An isoleucine on a strand, with threonines and a histidine nearby, lay at the heart of this site on a META domain-containing protein from Stenotrophomonas. The binder was a 115-residue nanobody.

Target sequence: MLGWAEGSPAWLDSTYPTAKETGMILSRIFALLLATTPAGLAAASDASDLQRLQAYEWHLTHAVDSNGKRLDALFIASDPPVGLLFRGTSANVLNLCNGMGGPYTLKDSQLTLGSMEQNLKGCFGAKGEQETEAKRRILGTSTLIMGRAGPLTLHTARGDTLVFAPVPLKNR

Starting binder: QLQLVESGGGLVQAGGSMRLSCAASRNIAELYMGWHRQAPGKQRELVAKIYRSFTEEADSVKGRFTISRDNTKNTVYLQMNSLKVEDTAVYYCAAYDADVVRPYWGQGTQVTVSS

Folding the sequences together gives this model.
């Protein structure tokens, strides 16, 4: 049994229009001095990932649990996909029945979405189940696995693999 | 286009030690990698993972098993100490390439722990 995503998404070979990545200009002299130690390498990777996290809105495209079973409850065909938005030190989980937001941290490729505030609307049926599953899977600490130009992958503490596609920010 | 080849398995007595190696056909520095195991009749389970400077071992092996890698040799290791009979399994090396959203698996290496 594979606990990883199987198959290739249709967008695999495409690139979104990139927002300019501030700080992607490699100063080989400065980056080399910082990158020669384990702490320096981790900090540089985190800084690059943080810039990319904040450059896009992120939409869920693929989700499987630790056994490779698709997490169907996260997807409602009539709705916008579950989303993530990172602004400064705050993150939002988008397109749930009750939107939610709160602080986040990124260190050593570990993304932590801590306690989040949200509205307390009654949510029933598929929307209620979606919200319950999204909270269970997305909140907490995950390994943030970034590709160079495309998707964002979260490998959650529960062993889930959640893949998000970048969407350009409006009026950025 | 990534090949993974495990080695280092075999027979070991309980309480003993063994190191598994996973040789990759290309650079692994930016790959998410891990060791999984599958005992007879059981589902495959994650044993340890490594991504950049981050490592984590499963609770069932924490303190006994250690994942590490040598990027200059494109090799990931699993050091297994204080082995128990219940550690008997086929051990698989796995990699995840986020750029192509694709997992890769080795063919596995047998570890047998005798009492």
């Amino acid at each position: 049994m594979l606990g990883w995503a199987e198959g290739s998404p249709a967008w695999l070979d495409s690139t979104y229009p990139t927002a300019k990545e501030t700080g992607m200009i490699l100063s080989r002299i400065f980056a080399l001095l910082l990158a020669t130690t384990p702490a320096g390498l981790a900090a540089a990777s985190d800084a690059s990932d943080l810039q990319r996290l904040q450059a896009y809105e992120w939409h869920l495209t693929h989700a499987v649990d630790s056994n490779g079973k698709r997490l169907d409850a996260l997807f409602i065909a009539s709705d916008p996909p579950v989303g993530l938005l990172f602004r400064g030190t705050s993150a939002n989980v988008l397109n749930l029945c009750n939107g939610m937001g709160g602080p986040y941290t990124l260190k050593d490729s570990q993304l932590t979405l801590g306690s989040m505030e949200q509205n307390l609307k009654g949510c029933f049926g598929a929307k209620g189940e979606q919200e319950t599953e999204a909270k269970r899977r997305i909140l907490g600490t995950s390994t943030l696995i970034m590709g160079r130009a495309g998707p964002l992958t979260l490998h959650t503490a529960r062993g889930d693999t959640l893949v998000f596609a970048p969407v350009p920010l409006k009026n950025r | 286009q990534l090949q993974l080849v495990e080695s280092g398995g075999g027979l070991v007595q309980a309480g003993g030690s063994m190191r598994l190696s996973c040789a990759a056909s290309r650079n692994i520095a930016e790959l998410y990698m891990g060791w999984h195991r599958q005992a007879p009749g059981k589902q495959r389970e994650l044993v340890a993972k490594i991504y950049r400077s981050f490592t984590e071992e499963a609770d069932s092996v924490k303190g006994r098993f250690t994942i590490s890698r040598d990027n200059t040799k494109n090799t990931v290791y699993l050091q297994m100490n204080s082995l128990k009979v219940e550690d008997t399994a086929v051990y698989y090396c796995a990699a995840y390439d986020a750029d192509v959203v694709r997992p890769y698996w080795g063919q596995g290496t047998q570890v047998t722990v005798s009492s």

Nothing was measured in a lab: all structures and outcomes were computed. Each variant was made from, and compared with, the best design so far, called the reference. Numbering runs sequentially along each chain, without an antibody scheme, and residues are the binder's unless assigned to the target.

At the start, Y32 in CDR1, Y51 in CDR2, and Y96 and A98 in CDR3 gathered around that isoleucine, target I145. Farther out, R52 formed a salt bridge with target D49, as did D99 with target R148.

## Variant 1: R52G/D99H

In the presence of R52G/D99H, predicted binding appeared diminished. R52 had bridged to D49 on a target helix and hydrogen-bonded to target S109, whereas glycine made no lasting contact. The binder took a different pose, with H99 away from target R148 and just grazing target T105 and T112. Losing both charge pairs may have left the original orientation poorly anchored.

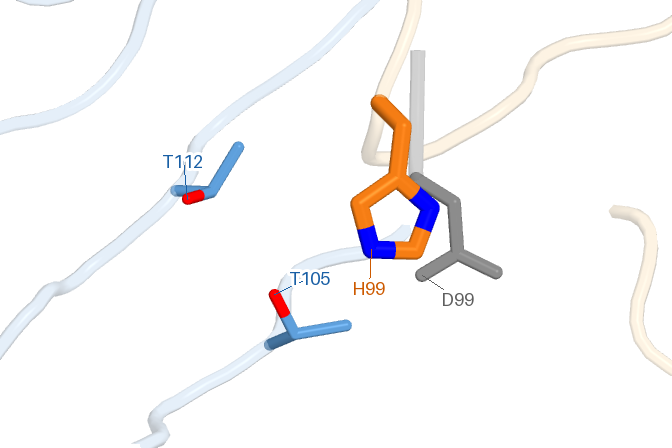
D99H near target T105 and T112, with the old binder laid onto the new pose, the old side chain gray, the new one orange and target residues blue. Dashes in these pictures mark polar contacts in a single prediction; the text follows the consensus of the predictions, so the two can differ.

## Variant 2: A98L/D99N

As a result of A98L/D99N, much predicted affinity was lost, and the binder could not be placed reliably. A98 had rested against target I145, where leucine may have been too bulky. Asparagine kept the shape of D99 but lacked the charge that complemented target R148. Either mutation could have been responsible.

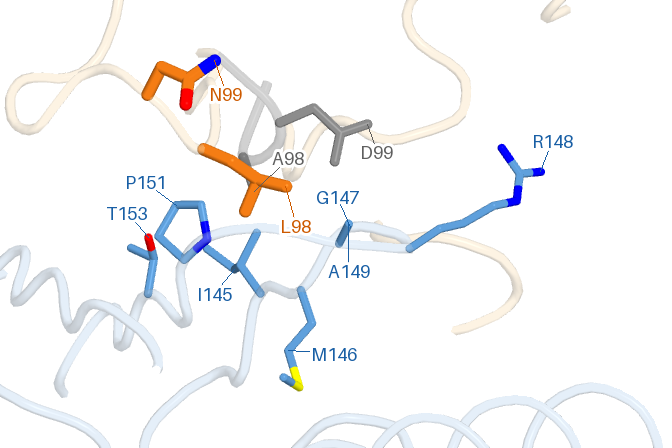
A98L/D99N with target I145, R148 and their neighbours.

## Variant 3: F54E/A94M/D99Q

The binder carrying F54E/A94M/D99Q fell far short of the reference in predicted binding, and no dependable pose emerged. The CDR2 ring that had lain against target Q110 became an acid, while the partner of target R148 became neutral. A94 had made no stable target contact, so any effect of methionine there may have been indirect.

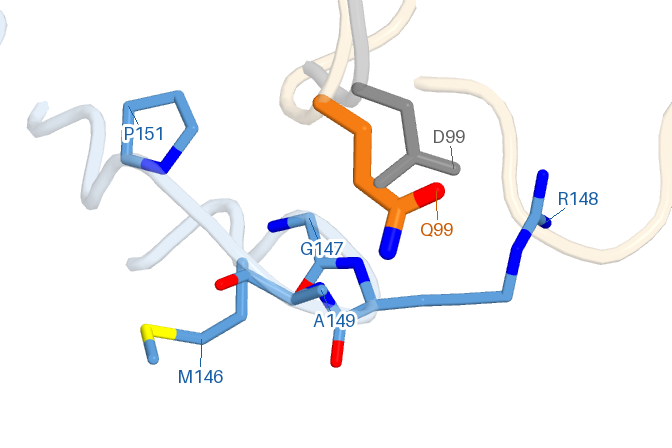
D99Q laid onto the earlier pose, near target G147, R148 and A149.

## Variant 4: R52L/Y96R/D99L

Modelled binding with R52L/Y96R/D99L worsened sharply, leaving the pose uncertain. Leucines could preserve neither salt bridge. Y96 had packed against target W4, I145 and T153 and hydrogen-bonded to the threonine, and a charged arginine was probably a poor substitute on that largely nonpolar patch.

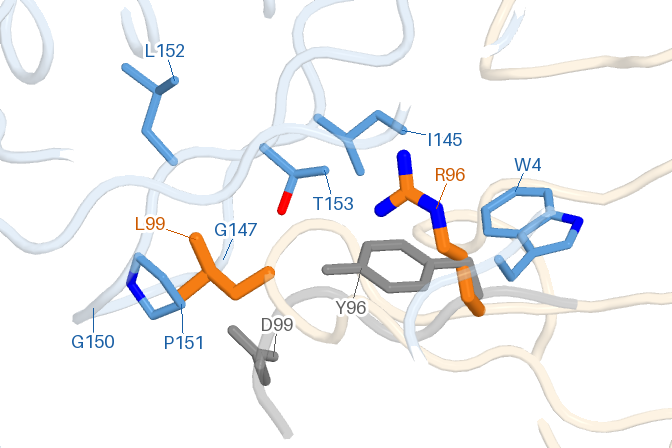
Y96R/D99L laid onto the earlier pose, near target W4, I145 and T153.

## Variant 5: K49R/F54Y

Following K49R/F54Y, both in CDR2, predicted binding was reduced. K49 had brushed target T143 and H155, and arginine reached only the threonine. Y54 lay against target Q110 as phenylalanine had. The pose shifted and Y32 lost its hydrogen bond to target H155, but these modest changes did not clearly explain the decline.

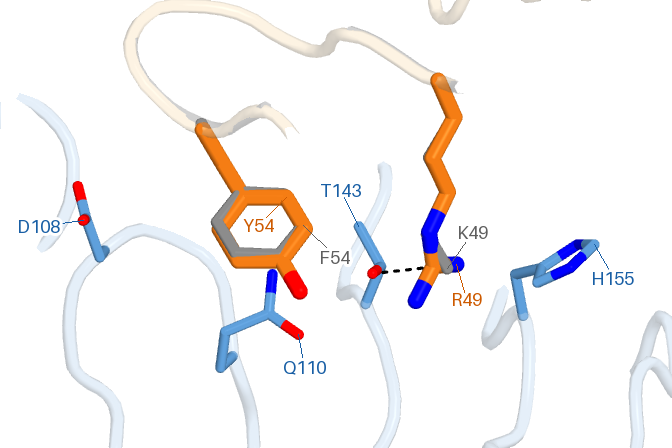
K49R/F54Y with target D108, Q110, T143 and H155, the old binder laid onto the new pose.

## Variant 6: D99E/V100Y/P103S

In the presence of D99E/V100Y/P103S, predicted binding appeared enhanced, and these CDR3 mutations were carried into a new reference.

The contacts did not account for the gain. E99 kept the negative charge but lost the salt bridge, only skimming the target around R148. Y100 gave up valine's faint contact with target S8 and L12, and S103 lost proline's packing against target W4 and A5. The pose shifted, perhaps because removing proline let the loop settle differently.

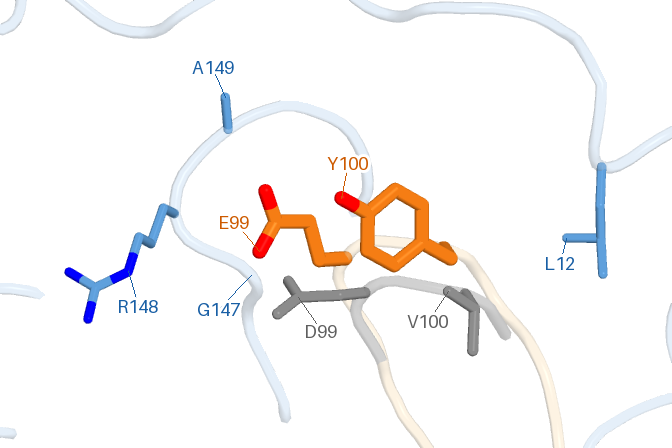
D99E/V100Y with target L12, G147, R148 and A149.

## Variant 7: Y51E/F54T/A94T

As a result of Y51E/F54T/A94T, predicted affinity dropped steeply, with no trustworthy placement of the binder. Y51 had covered target S109, T143 and I145 and hydrogen-bonded to the backbone of target M146. Glutamate there would put a charge against the isoleucine, which was probably costly. The ring beside target Q110 also went, while position 94 had no regular contact to lose.

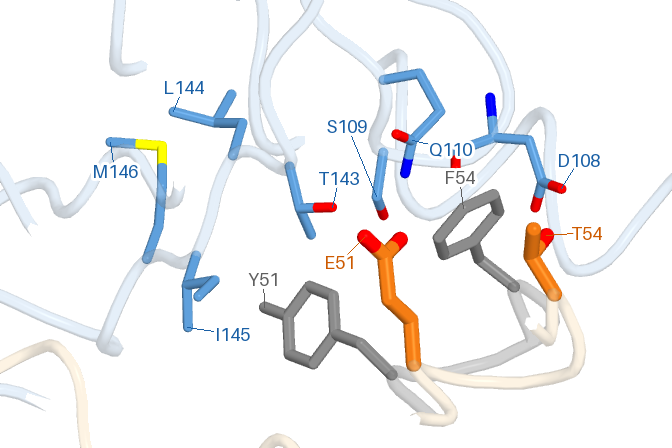
Y51E/F54T laid onto the earlier pose, near target S109, Q110, T143 and I145.

## Variant 8: F54Q/A95I/S103Y

The binder carrying F54Q/A95I/S103Y was predicted to underperform the reference by a wide margin. In a shifted pose, Q54 still met target Q110, and Y103 gained packing and a hydrogen bond with target T161, so the contacts offered little explanation. Residue 95 stayed off the target, but a bulky, branched isoleucine may have disturbed the base of CDR3.

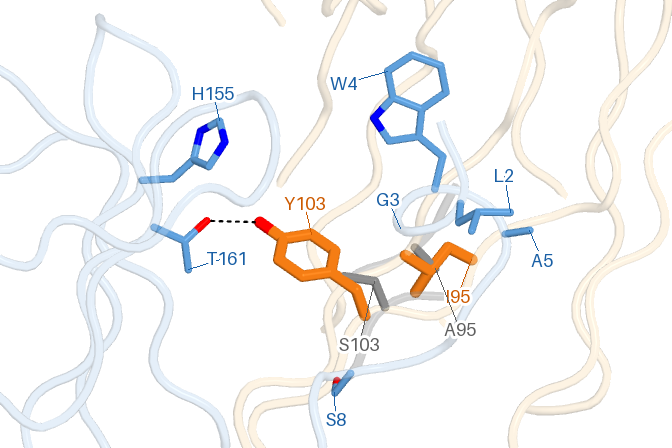
A95I/S103Y with target W4, H155, T161 and nearby residues.

## Variant 9: Y32F/M33Q/Y51L

Computed binding with Y32F/M33Q/Y51L worsened greatly, and the complex had no reliable arrangement. The mutations removed the hydroxyls of Y32 and Y51, which had hydrogen-bonded to target H155 and the target M146 backbone, respectively. Leucine also offered less surface at 51. M33 had not engaged the target, so glutamine may instead have upset the nanobody's own packing.

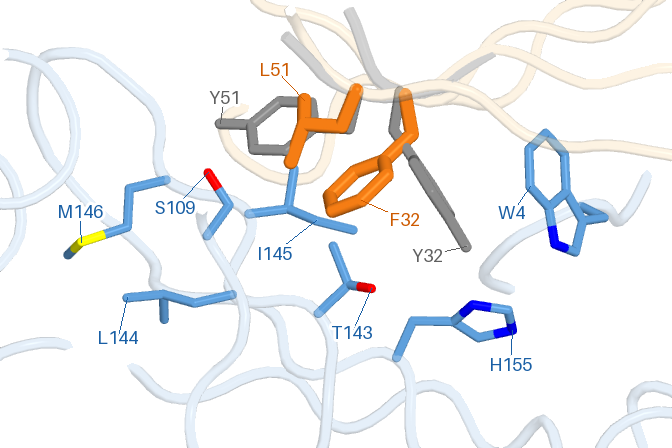
Y32F/Y51L laid onto the earlier pose, near target I145, M146 and H155.

## Variant 10: R52Y/E99Q

Following R52Y/E99Q, predicted binding was much reduced and the pose was unresolved. R52 had leaned on target S45 and paired with target D49, an ionic interaction that tyrosine could not supply. E99 had made only glancing contacts, but neutralizing it may have removed a longer-range attraction to target R148.

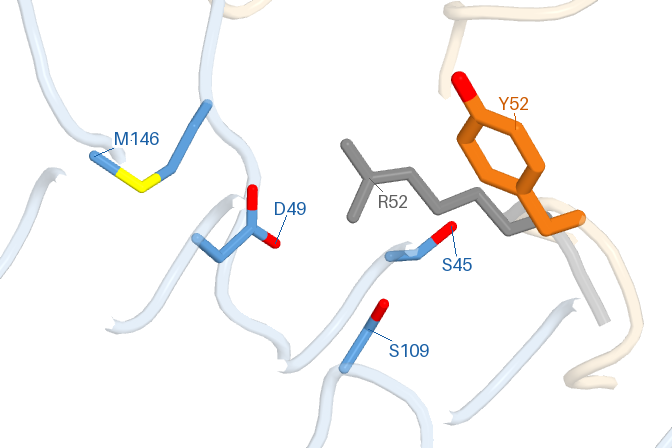
R52Y laid onto the earlier pose, near target S45, D49, S109 and M146.

## Variant 11: E99R/V101M

In the presence of E99R/V101M, modelled binding appeared severely diminished, without a credible pose. Arginine at 99 would bring a positive charge near target R148, making repulsion plausible. V101 had fitted against target P151 and V163, a nonpolar spot that might not have accommodated the longer methionine.

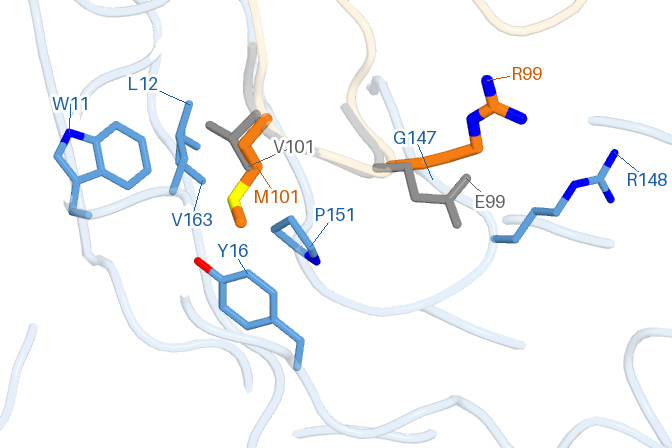
E99R/V101M laid onto the earlier pose, near target R148, P151 and V163.

## Variant 12: S53F/Y96P/A98G

As a result of S53F/Y96P/A98G, a great deal of predicted affinity was lost, along with any well-defined pose. Proline could replace neither the packing of Y96 against target I145 nor its hydrogen bond to target T153. Glycine removed the methyl group beside target I145 and M146, and both mutations could have reshaped CDR3. S53, which had lightly met target A42 and D108, also became much larger.

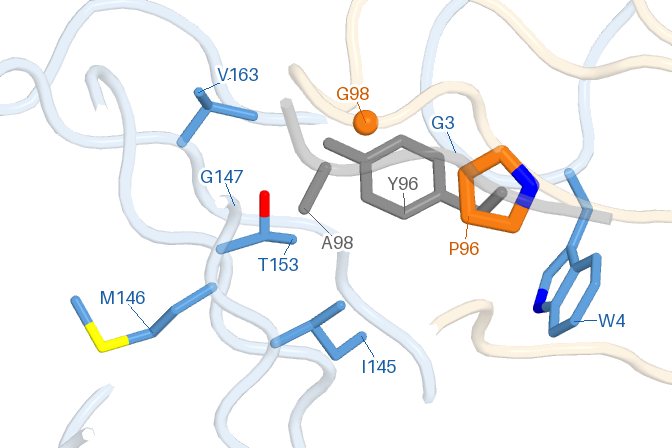
Y96P/A98G laid onto the earlier pose, near target I145, M146 and T153.

## Variant 13: Y51H/R52S

The binder carrying Y51H/R52S trailed far behind the reference in predicted binding and could not be positioned with confidence. Histidine offered a smaller, more polar ring to target T143 and I145, and serine had neither the reach nor the charge to pair with target D49. The result suggested that this CDR2 pair mattered, without separating its members.

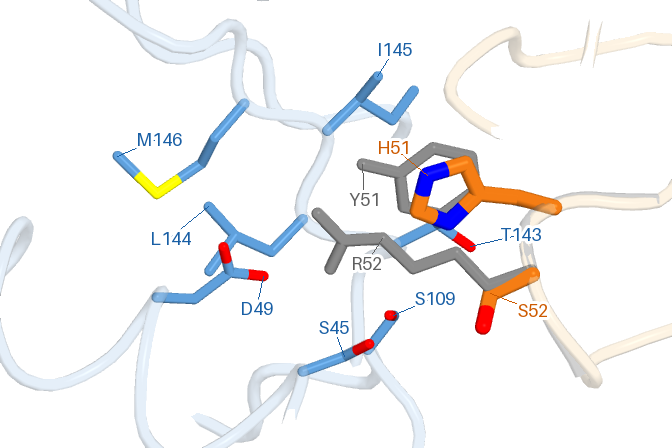
Y51H/R52S laid onto the earlier pose, near target D49, S109, T143 and I145.

## Variant 14: E99D/S103W

Predicted binding with E99D/S103W improved, and this variant became the reference. Back at 99, aspartate regained the salt bridge to target R148 and the hydrogen bond to its backbone, suggesting that the shorter acid fitted that loop more closely. Where serine had been idle, W103 lay against target H155 and hydrogen-bonded to target T161.

As the pose shifted, Y32 picked up target T143 and F54 picked up target D108, while A98 left target M146 and V101 left target P151. Neither mutation could be credited alone.

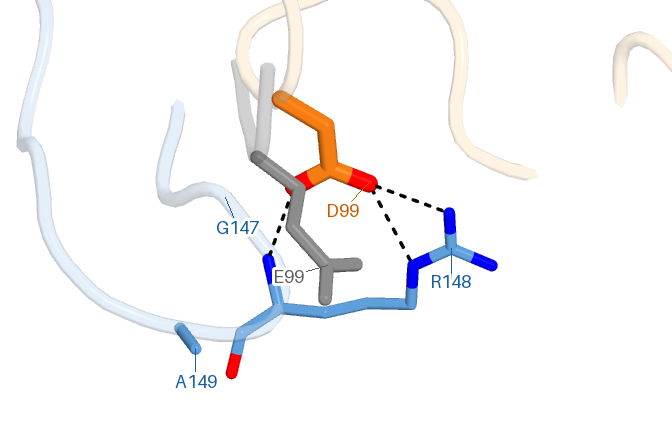
E99D with target G147, R148 and A149.

## Variant 15: Y32H/K49Y

Following Y32H/K49Y, predicted binding was strongly reduced. Y32 had covered target T143, I145 and H155, and K49 had hydrogen-bonded to target T143. The binder now sat differently, with H32 against target T61, V163 and A165 and Y49 against target G150, P151 and P166. A rigid ring at 49, or a more polar one at 32, may have fitted the previous site poorly.

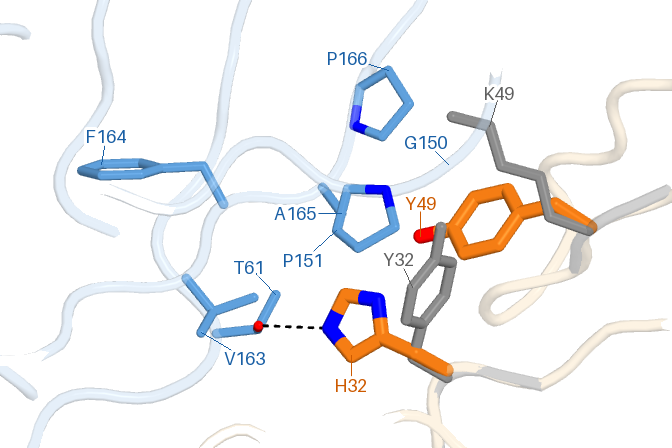
Y32H/K49Y near target T61, P151, V163 and P166, the old binder laid onto the new pose.

## Variant 16: Y32L/F54Y

In the presence of Y32L/F54Y, computed binding appeared enhanced, and both mutations entered the reference. L32 kept the packing against target I145 and H155 while giving up target T143 and the hydrogen bond to the histidine, so nonpolar contact seemed sufficient here. Y54 retained target Q110 but not target D108.

The pose shifted, and framework R44 gained hydrogen bonds to the target loop at S66 and N67, which may have contributed. F54Y had also been part of a losing variant, so its own value remained unclear.

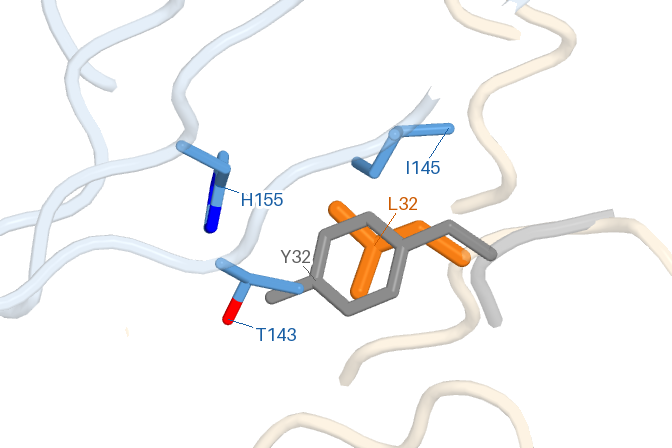
Y32L with target T143, I145 and H155.

## Variant 17: Y54K/V101E

As a result of Y54K/V101E, predicted affinity fell heavily. The contacts alone did not show why: K54 still rested on target Q110, and E101 kept target V163 and added target P151. One possibility was the cost of stripping water from a carboxylate pressed against those nonpolar side chains; another was the loss of the ring at 54.

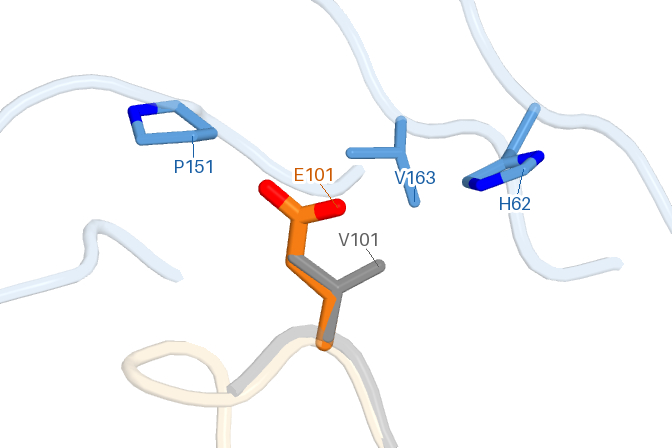
V101E with target H62, P151 and V163.

## The resulting design

Variant 16 was the best overall, with a confidently modelled interface and far better predicted binding than the start. It differed from the starting binder by Y32L/F54Y/V100Y/P103W.

Final binder: QLQLVESGGGLVQAGGSMRLSCAASRNIAELLMGWHRQAPGKQRELVAKIYRSYTEEADSVKGRFTISRDNTKNTVYLQMNSLKVEDTAVYYCAAYDADYVRWYWGQGTQVTVSS

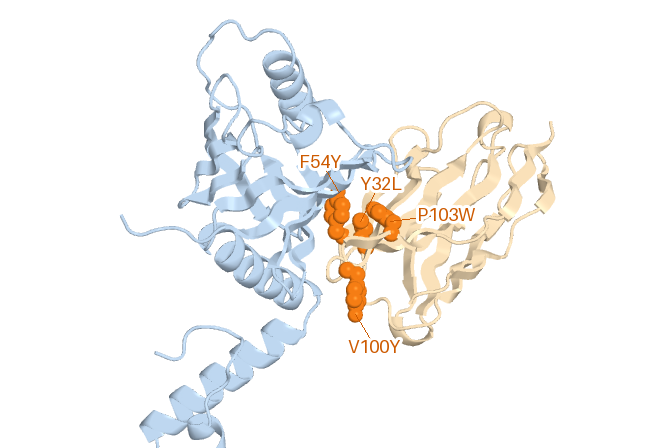
The final complex, with the target pale blue, the binder pale orange and the side chains that differ from the start as orange spheres.

## What the predictions favored

Because mutations always came in groups, preferences at single positions were inferences. Over the target's strands, the predictions favored nonpolar and aromatic side chains: L32 and Y51 on target I145, Y96 hydrogen-bonded to target T153, W103 against target H155 and T161, and a compact V101 on target V163. An aromatic ring at 54 lay beside target Q110 in every reference.

Around this patch, they favored arginine at 52 for target D49, an acid at 99 for target R148, with aspartate making the direct bridge, and lysine at 49 for hydrogen bonds to target T143 and H155. Framework Q43 and R44 extended the interface to target N67, and L46 met target H155 and G159.

The changes to avoid, on these predictions, were removing the charge at 52 or 99, replacing the tyrosines at 51 or 96, putting a charge at 54 or 101, and enlarging the alanines at 94 and 95 at the base of CDR3.